# Antibody variants against an Ig-like domain of cardiac myosin-binding protein C

The target was an Ig-like C2-type domain of human cardiac myosin-binding protein C.

Target sequence: PIGLFVMRPQDGEVTVGGSITFSARVAGASLLKPPVVKWFKGKWVDLSSKVGQHLQLHDSYDRASKVYLFELHITDAQPAFTGSYRCEVSTKDKFDCSNFNLTV

Starting antibody Fv, numbered sequentially along each chain: VH: QVQLVQSGAEVKKPGASVKVSCKASGYTFTTYDIHWVRQAPGQGLEWMGYIYPGNGYTNYHQNFKDRVTMTRDTSISTAYMELSRLRSDDTAVYYCARYLINGSPTFQFDPWGQGTTVTVSS VL: DIVMSQSPSSLSASVGDRVTITCKSSQSLTGLRNGKNYLAWYQQKPGKSPKLLIYWASNRASGVPDRFSGSGSGTDFTLTISSLQPEDFATYYCQQSYFGTTFGQGTKLEIK

Modelled complex:
Amino acid sequence: PIGLFVMRPQDGEVTVGGSITFSARVAGASLLKPPVVKWFKGKWVDLSSKVGQHLQLHDSYDRASKVYLFELHITDAQPAFTGSYRCEVSTKDKFDCSNFNLTV
Amino acid sequence: QVQLVQSGAEVKKPGASVKVSCKASGYTFTTYDIHWVRQAPGQGLEWMGYIYPGNGYTNYHQNFKDRVTMTRDTSISTAYMELSRLRSDDTAVYYCARYLINGSPTFQFDPWGQGTTVTVSS
Amino acid sequence: DIVMSQSPSSLSASVGDRVTITCKSSQSLTGLRNGKNYLAWYQQKPGKSPKLLIYWASNRASGVPDRFSGSGSGTDFTLTISSLQPEDFATYYCQQSYFGTTFGQGTKLEIK
């Protein structure tokens, strides 16, 4: 059936020291509450625990279009950041995820 | 010294297209969005869209979506904005600007290019 | 689009005056995770490109004089120049980066 993403994060490349943003969009018109978004590196590393100098998370909602925007900002990228990533989105009734890769 | 240097002024007739270039130096071109903002004579700033040079992804404001194309050439660190089917009300100064997402400041435009004047007249 | 409304459209003031410019957004600019306000102020002098003054509503950008300050949260924001100098003649814009990008229509500051 239809998933939750209106726009999925795309694979990215960034040079060492550079910055890159991954974004996901979710339609909010039929939702009573904001969806819960989690970002992972690899299988189990929840990136909310890594917010800091090199990583920021931004969640926003546009009332006019009724769209949620979820962003993962990576800054001052290091070679160790290369790998597989996952964006998980859940609502009361549904769950969806999207995989993407970062190359540094 | 991070710089964005834009191509020179253009005079166009209605119906034509214009392609403005924006050459980046002093940083790794593929690492930050380049946004395009225009300013009609005596008017405020109007956001047009952006390109991420790392993979070429673009996002255009709805008012320009059918007429604007943003591209880049990573081999020469240059972004381009092309606006087609020009009208007299497209007369403006067109700016490119780098969008910062790290350090201080963040989520802001710095630097801006010097601007490119495009005049559309019969 | 999030609409950004500035007030006043123009004003005239003397050197040494305290000047206040306001900016209102059509919805909150407060980030749901970090509580920061995604609002910036720019100064643009005639014939020049804009220059960043304030980010995150209240943080001065590097090299910006102390007389410039930003305040506010949510939907209501203020730029204050505490003691106006001759070089502050310019147009000032607010800008949101909460969801996409939009600019206020500008406030032209003329010095007597």

All structures and binding effects described here were predicted by computation, and none was measured in a laboratory.

## Round 1: light Y98R

Light Y98R, in CDR-L3, was disfavored by the calculation relative to the starting design, which remained the baseline. The tyrosine had rested against target H58 and S60, hydrogen-bonding to them through its backbone and also bonding to the backbone of target Y61. The variant could not be placed reliably, so its contacts were unknown. A flexible, charged arginine was plausibly a poor substitute for a flat ring lying along this strand.

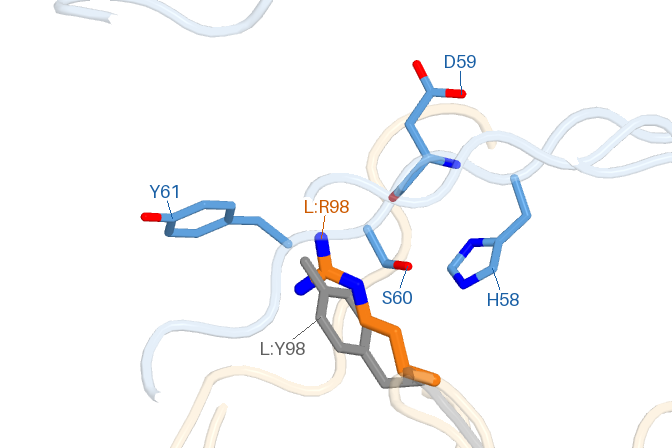
Light Y98R, laid onto the earlier pose beside target H58, D59, S60 and Y61, with the old side chain gray, the new one orange and target residues blue. Each close-up shows one of several predicted models, with close polar atoms joined by dashes; the text follows the consensus of the predictions, so the two can differ.

## Round 2: heavy I101L + light Y98F

Heavy I101L + light Y98F was expected to hurt, and the baseline stayed. Heavy I101, in CDR-H3, had touched target S19 and I20. Although both mutations were conservative, the model settled on no trustworthy binding arrangement. Either the missing tyrosine hydroxyl or the different branching of leucine could have been responsible.

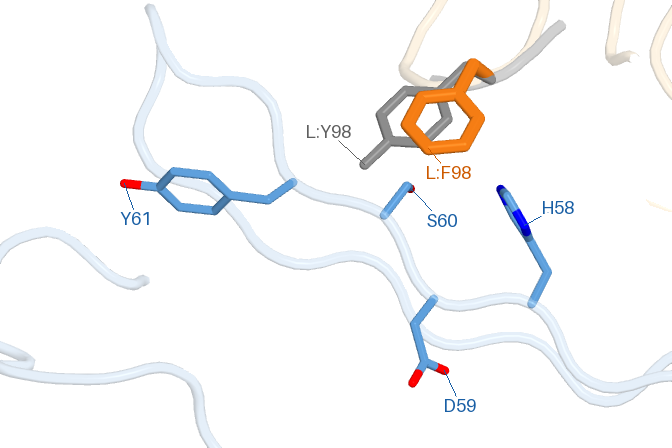
Light Y98F beside target H58, D59, S60 and Y61.

## Round 3: heavy N102G + light R33Y

The calculation favored heavy N102G + light R33Y, and the pair entered the baseline. Light R33, in CDR-L1, had formed a salt bridge with target D59, touched target L57 and hydrogen-bonded to the backbone of target V37. Tyrosine instead lay against target V36, D59 and F70 and bonded to the target backbone at P35 and V36. Heavy N102 had leaned on target T75, whereas glycine only grazed that area.

The whole antibody also shifted. Heavy T31 reached target G17 and D76, and heavy I101 reached target Q56, while light Q27, Y38 and Y98 gave up hydrogen bonds. Aromatic packing or a less crowded CDR-H3 may have outweighed the lost salt bridge, but neither mutation was tested alone.

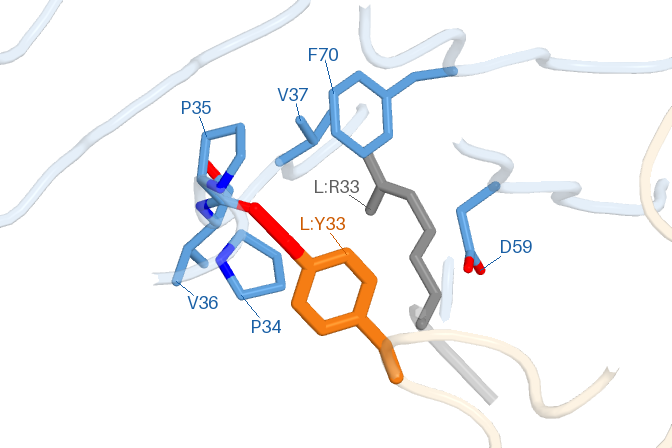
Light R33Y near target P34 to V37, D59 and F70, with the old binder laid onto the new pose.

## Round 4: light G31S

Light G31S was predicted to be strongly beneficial and was carried forward. Glycine had scarcely reached target D59, but serine formed a hydrogen bond with it. A small hydroxyl suits a nearby carboxylate, donating a hydrogen bond while taking little room.

Nearby, light Y33 gained a hydrogen bond to target W39 and packing with target W39 and L57, losing its bond to target P35 and its packing with target V36. Heavy F107 lost contact with target H73. The benefit belonged to this single mutation, though it may have arisen from both the direct bond and the resettled tyrosine.

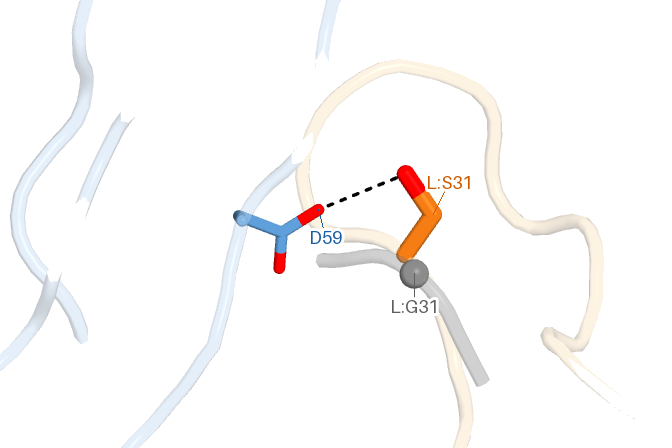
Light G31S beside target D59.

## Round 5: heavy I101H + light Y33L

Heavy I101H + light Y33L was strongly disfavored and was not kept. In the baseline, heavy I101 sat against target Q56, H73 and T75, which histidine merely brushed. Leucine at light 33 preserved contact with target L57, H58, D59 and F70, but lost both the packing and the hydrogen bond with target W39. New contacts from heavy G103 and T106 did not compensate. Leucine probably lacked the reach and hydroxyl of tyrosine, although the loosened heavy-chain contact could have mattered as much.

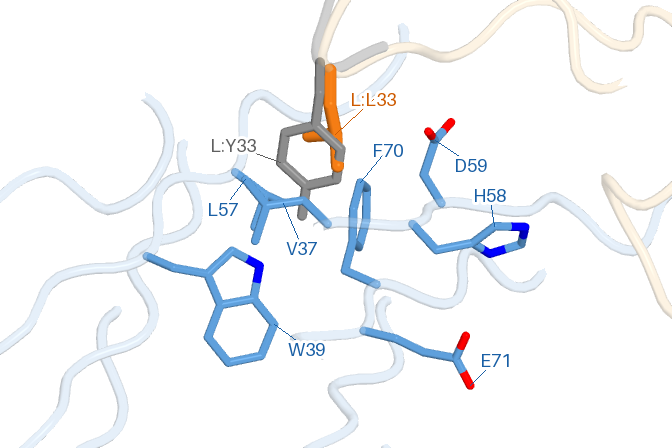
Light Y33L among target V37, W39, L57, H58, D59 and F70.

## Round 6: heavy G103N + light Y98N

The prediction for heavy G103N + light Y98N was strongly deleterious, leaving the baseline unchanged. Heavy G103 had shared a backbone-to-backbone hydrogen bond with target G52, and light Y98 had covered target D59, S60 and Y61. No dependable complex emerged for the variant. Asparagine may have been too small to replace the ring, or may have restricted a loop conformation that glycine allowed.

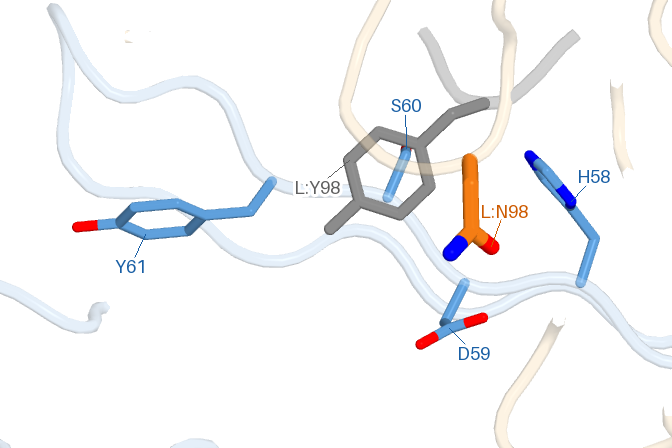
Light Y98N alongside target H58, D59, S60 and Y61.

## Round 7: light L32T + light Y33F

Light L32T + light Y33F was expected to hurt greatly and was set aside. Light L32 had nestled among target P34, Y68 and F70, a largely hydrophobic group, while its backbone bonded to target D59. The variant's placement was too uncertain to read. Threonine would offer that patch less nonpolar surface, and phenylalanine would lack a hydroxyl for target W39, so either change could have contributed.

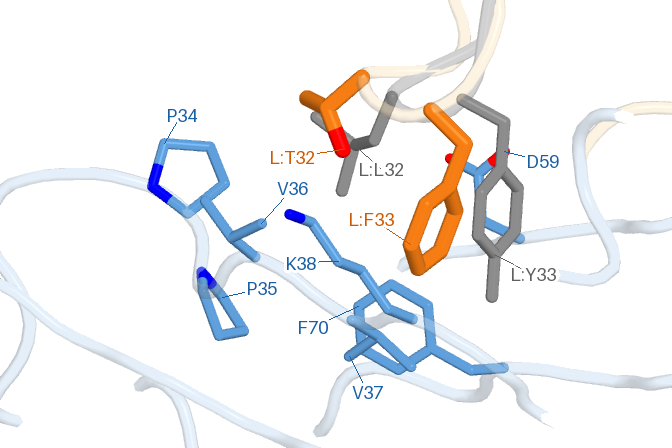
Light L32T + light Y33F, laid onto the earlier pose near target P34 to K38, D59 and F70.

## Round 8: heavy Y32F + heavy D33Q

Heavy Y32F + heavy D33Q was favored by the calculation and became part of the baseline. Neither CDR-H1 position held a persistent contact with the target before or after, and the only contact change was that light Y98 stopped packing against target D59. The mutations removed a hydroxyl and a negative charge, but the contacts did not explain the gain.

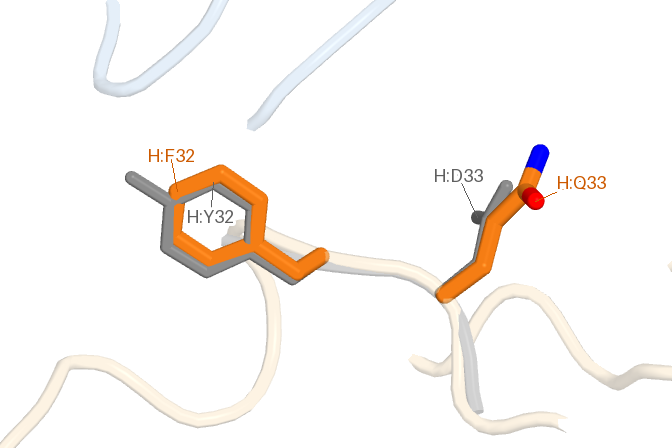
Heavy Y32F + heavy D33Q, with no target residue near enough to be drawn.

## Round 9: heavy Y99K + heavy G103N

Heavy Y99K + heavy G103N was predicted to be deleterious, so the baseline stood. Heavy position 99 had no lasting target contact with either side chain. Heavy N103 kept the backbone bond to target G52 and added packing there, while heavy G102, heavy F107 and light Y98 also gained contacts. These additions did not account for the result. One possibility was a cost within CDR-H3 itself, from the new charge or the lost glycine.

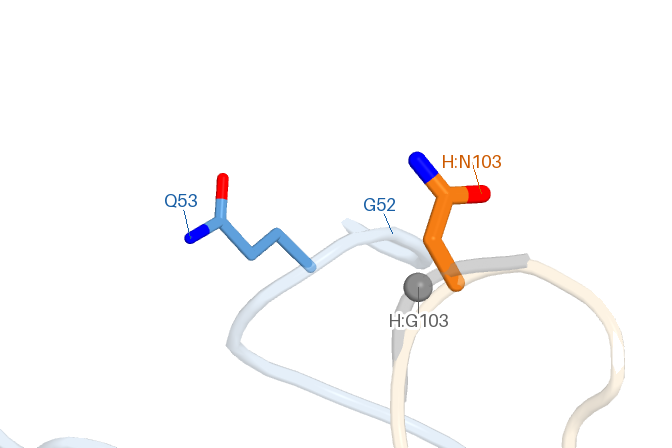
Heavy G103N next to target G52 and Q53.

## Round 10: heavy T31Q + light Y38K

Heavy T31Q + light Y38K was heavily disfavored and was dropped. Glutamine at heavy 31 retained the backbone bond to target S19 but lost threonine's bond to target G17 and its contact with target D76. Light Y38 had lain against target H58 and hydrogen-bonded to the backbone and side chain of target D59. Lysine engaged only target H58, despite the acidic neighbor.

Light Y33 and Y98 picked up contacts, while heavy I101 and light S97 lost some. The penalty could have come from either chain.

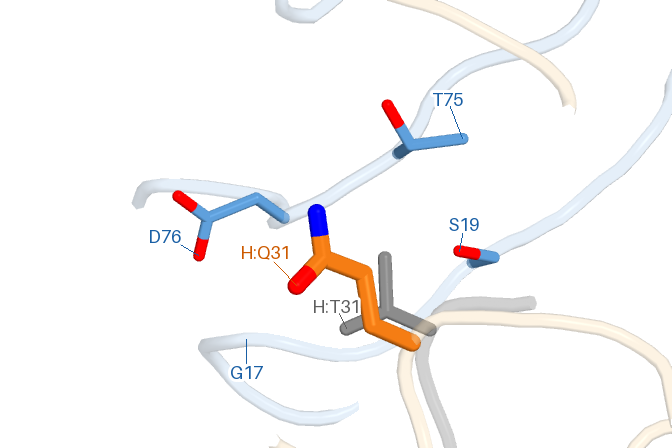
Heavy T31Q with target G17, S19, T75 and D76.

## Round 11: heavy Y52F

Heavy Y52F was predicted to be roughly neutral, and the baseline kept its tyrosine. Both rings rested on target S19 from CDR-H2, and light Y98 regained contact with target D59. The hydroxyl at heavy 52 apparently contributed little in this pose.

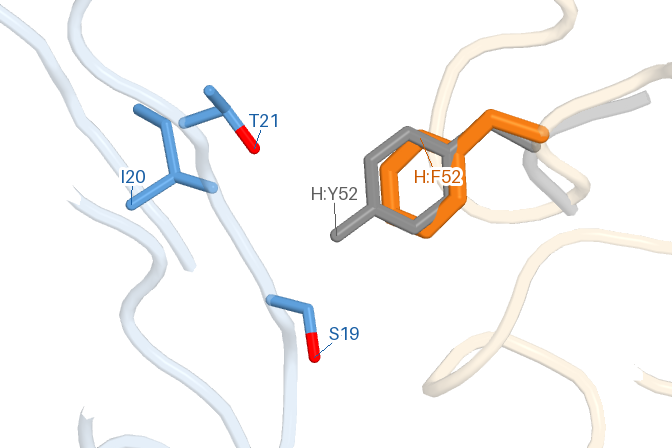
Heavy Y52F beside target S19, I20 and T21.

## Round 12: light L32M + light Y98T

For light L32M + light Y98T, the calculation predicted a large deleterious effect, and neither mutation was retained. Light L32 had occupied the hydrophobic patch by target Y68 and F70, and light Y98 had lain over target S60 and Y61. The variant had no reliable docked structure. Methionine is nonpolar but more flexible than leucine, and threonine is much shorter than tyrosine, so the fit may have suffered at either site.

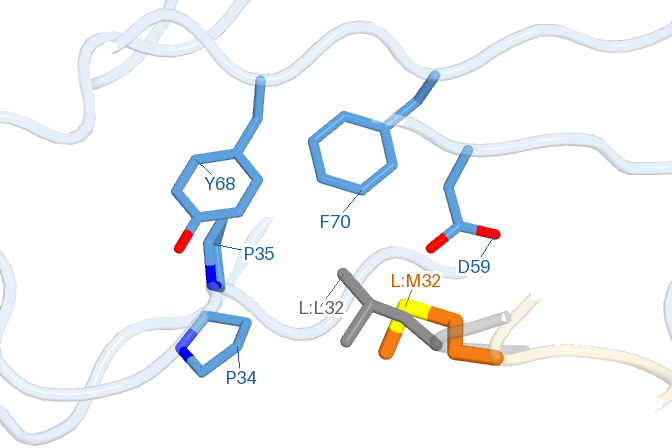
Light L32M among target P34, P35, D59, Y68 and F70.

## Round 13: heavy T30A + heavy F107M

Heavy T30A + heavy F107M was expected to hurt and did not replace the baseline. Heavy position 30 only skimmed the target around G18 and S19 in either form. Methionine at heavy 107 touched target Q56 and H58, as phenylalanine had. Elsewhere, heavy I101 lost target T75 and light Y98 gained target D59. A flat ring may have suited the target histidine better, but the similar contacts left the cause unresolved.

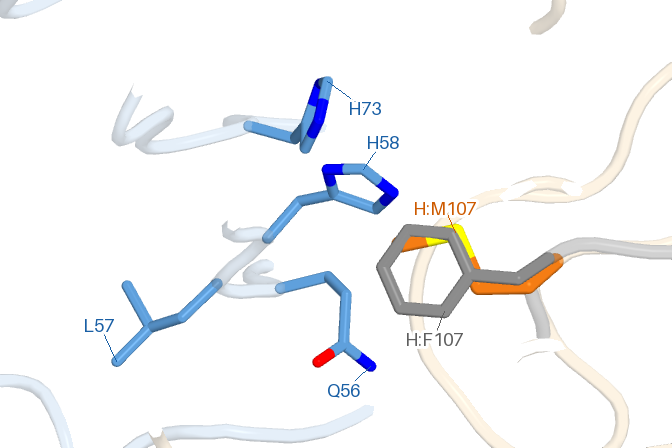
Heavy F107M near target Q56, L57, H58 and H73.

## Round 14: heavy G103N + heavy Q108A

Heavy G103N + heavy Q108A was disfavored by a wide margin, and the baseline held. This time heavy N103 touched target Q53 and lost the backbone bond to target G52. Heavy position 108 made no stable target contact before or after. Heavy P105 took over from heavy F107 against target Q56, and heavy I101 came away from target T75. The pattern suggested a rearranged CDR-H3, which either mutation might have caused.

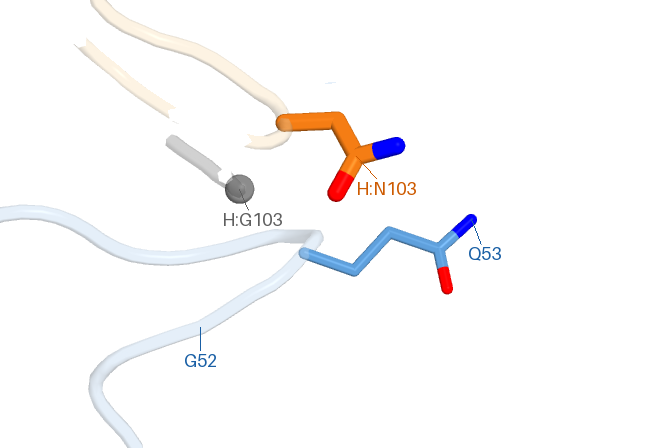
Heavy G103N beside target G52 and Q53.

## Round 15: heavy G102N + light L32H

Heavy G102N + light L32H was predicted to be highly deleterious and was not adopted. Heavy G102 had sat at the edge of contact with target G52, Q53, L55, Q56 and T75, and light L32 had filled the hydrophobic patch. The new contacts could not be assigned with confidence. Restoring asparagine may have crowded CDR-H3, and polar histidine may have matched target P34, Y68 and F70 poorly.

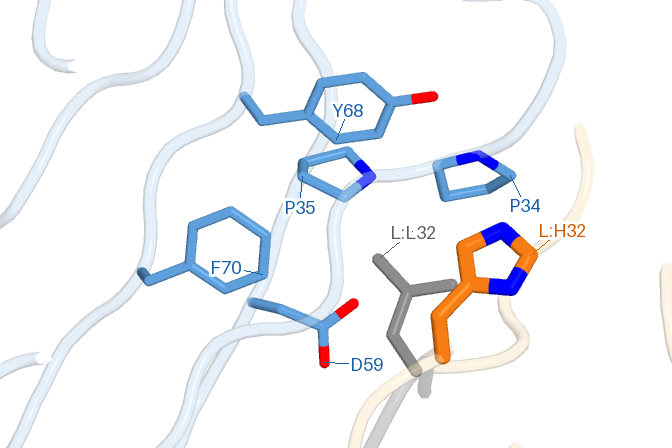
Light L32H, laid onto the earlier pose near target P34, P35, D59, Y68 and F70.

## Round 16: light Y38T

Light Y38T was expected to hurt severely, so tyrosine stayed. Threonine made no sustained target contact, forfeiting the packing against target H58 and the hydrogen bonds to target D59. New contacts from heavy F32, the heavy I101 backbone and light Y98 did not offset this. As a single mutation, it showed that light 38 mattered in its own right, probably because a long aromatic side chain could cover the histidine while delivering a hydroxyl to the aspartate.

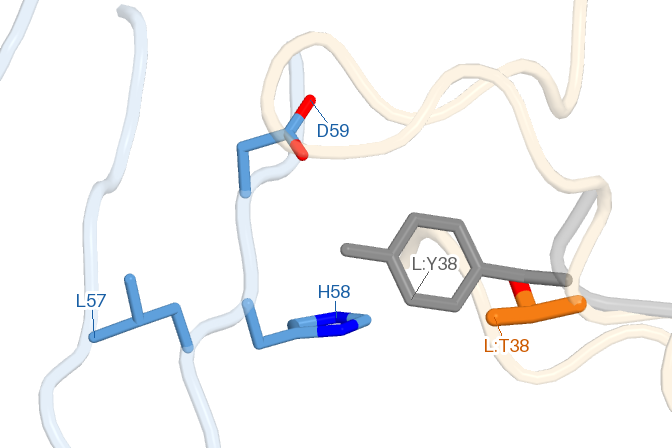
Light Y38T beside target L57, H58 and D59.

## The final design and what the target wants

The best design was the baseline established in round 8, which the calculation strongly favored over the start. It carried heavy Y32F + D33Q + N102G and light G31S + R33Y, and its interface was modelled with confidence.

Final sequence: VH: QVQLVQSGAEVKKPGASVKVSCKASGYTFTTFQIHWVRQAPGQGLEWMGYIYPGNGYTNYHQNFKDRVTMTRDTSISTAYMELSRLRSDDTAVYYCARYLIGGSPTFQFDPWGQGTTVTVSS VL: DIVMSQSPSSLSASVGDRVTITCKSSQSLTSLYNGKNYLAWYQQKPGKSPKLLIYWASNRASGVPDRFSGSGSGTDFTLTISSLQPEDFATYYCQQSYFGTTFGQGTKLEIK

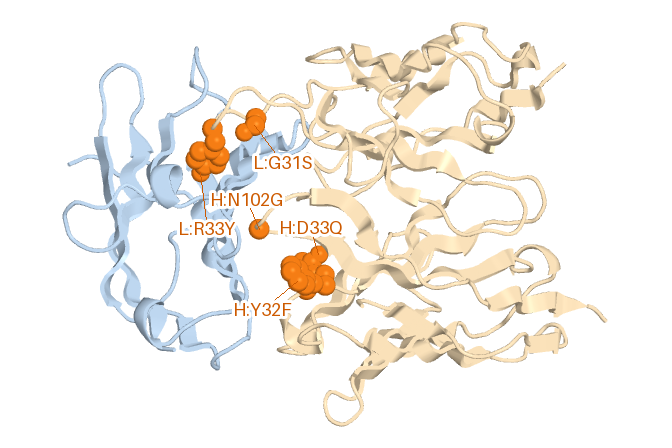
The whole final complex, with the target pale blue, the binder pale orange and side chains that differ from the start as orange spheres.

The predictions favored a binder whose light chain gripped the target strand from H58 to Y61. Target D59 was served by neutral hydrogen-bond donors: a small serine at light 31, the backbone of light 32 and a tyrosine at light 38. Around them, the favored design placed leucine at light 32 against target P34, Y68 and F70, tyrosine at light 33 against target W39, L57 and F70, and tyrosine at light 98 along target S60 and Y61. Single mutations supported the choices at light 31, 38 and 98, whereas those at light 32 and 33 rested on paired changes.

On the heavy chain, the predictions favored threonine at 31 near target G17 and D76, isoleucine at 101 and phenylalanine at 107 around target Q56, and glycines at 102 and 103 beside the target G52 loop, all on evidence from pairs. Heavy F32 and Q33 were favored together without a clear structural reason, and heavy 52 accepted either tyrosine or phenylalanine.

The calculation argued against replacing the light-chain interface tyrosines with shorter or positively charged residues. It also disfavored every combination that replaced light L32 or put asparagine in place of heavy G102 or G103, even when new contacts appeared.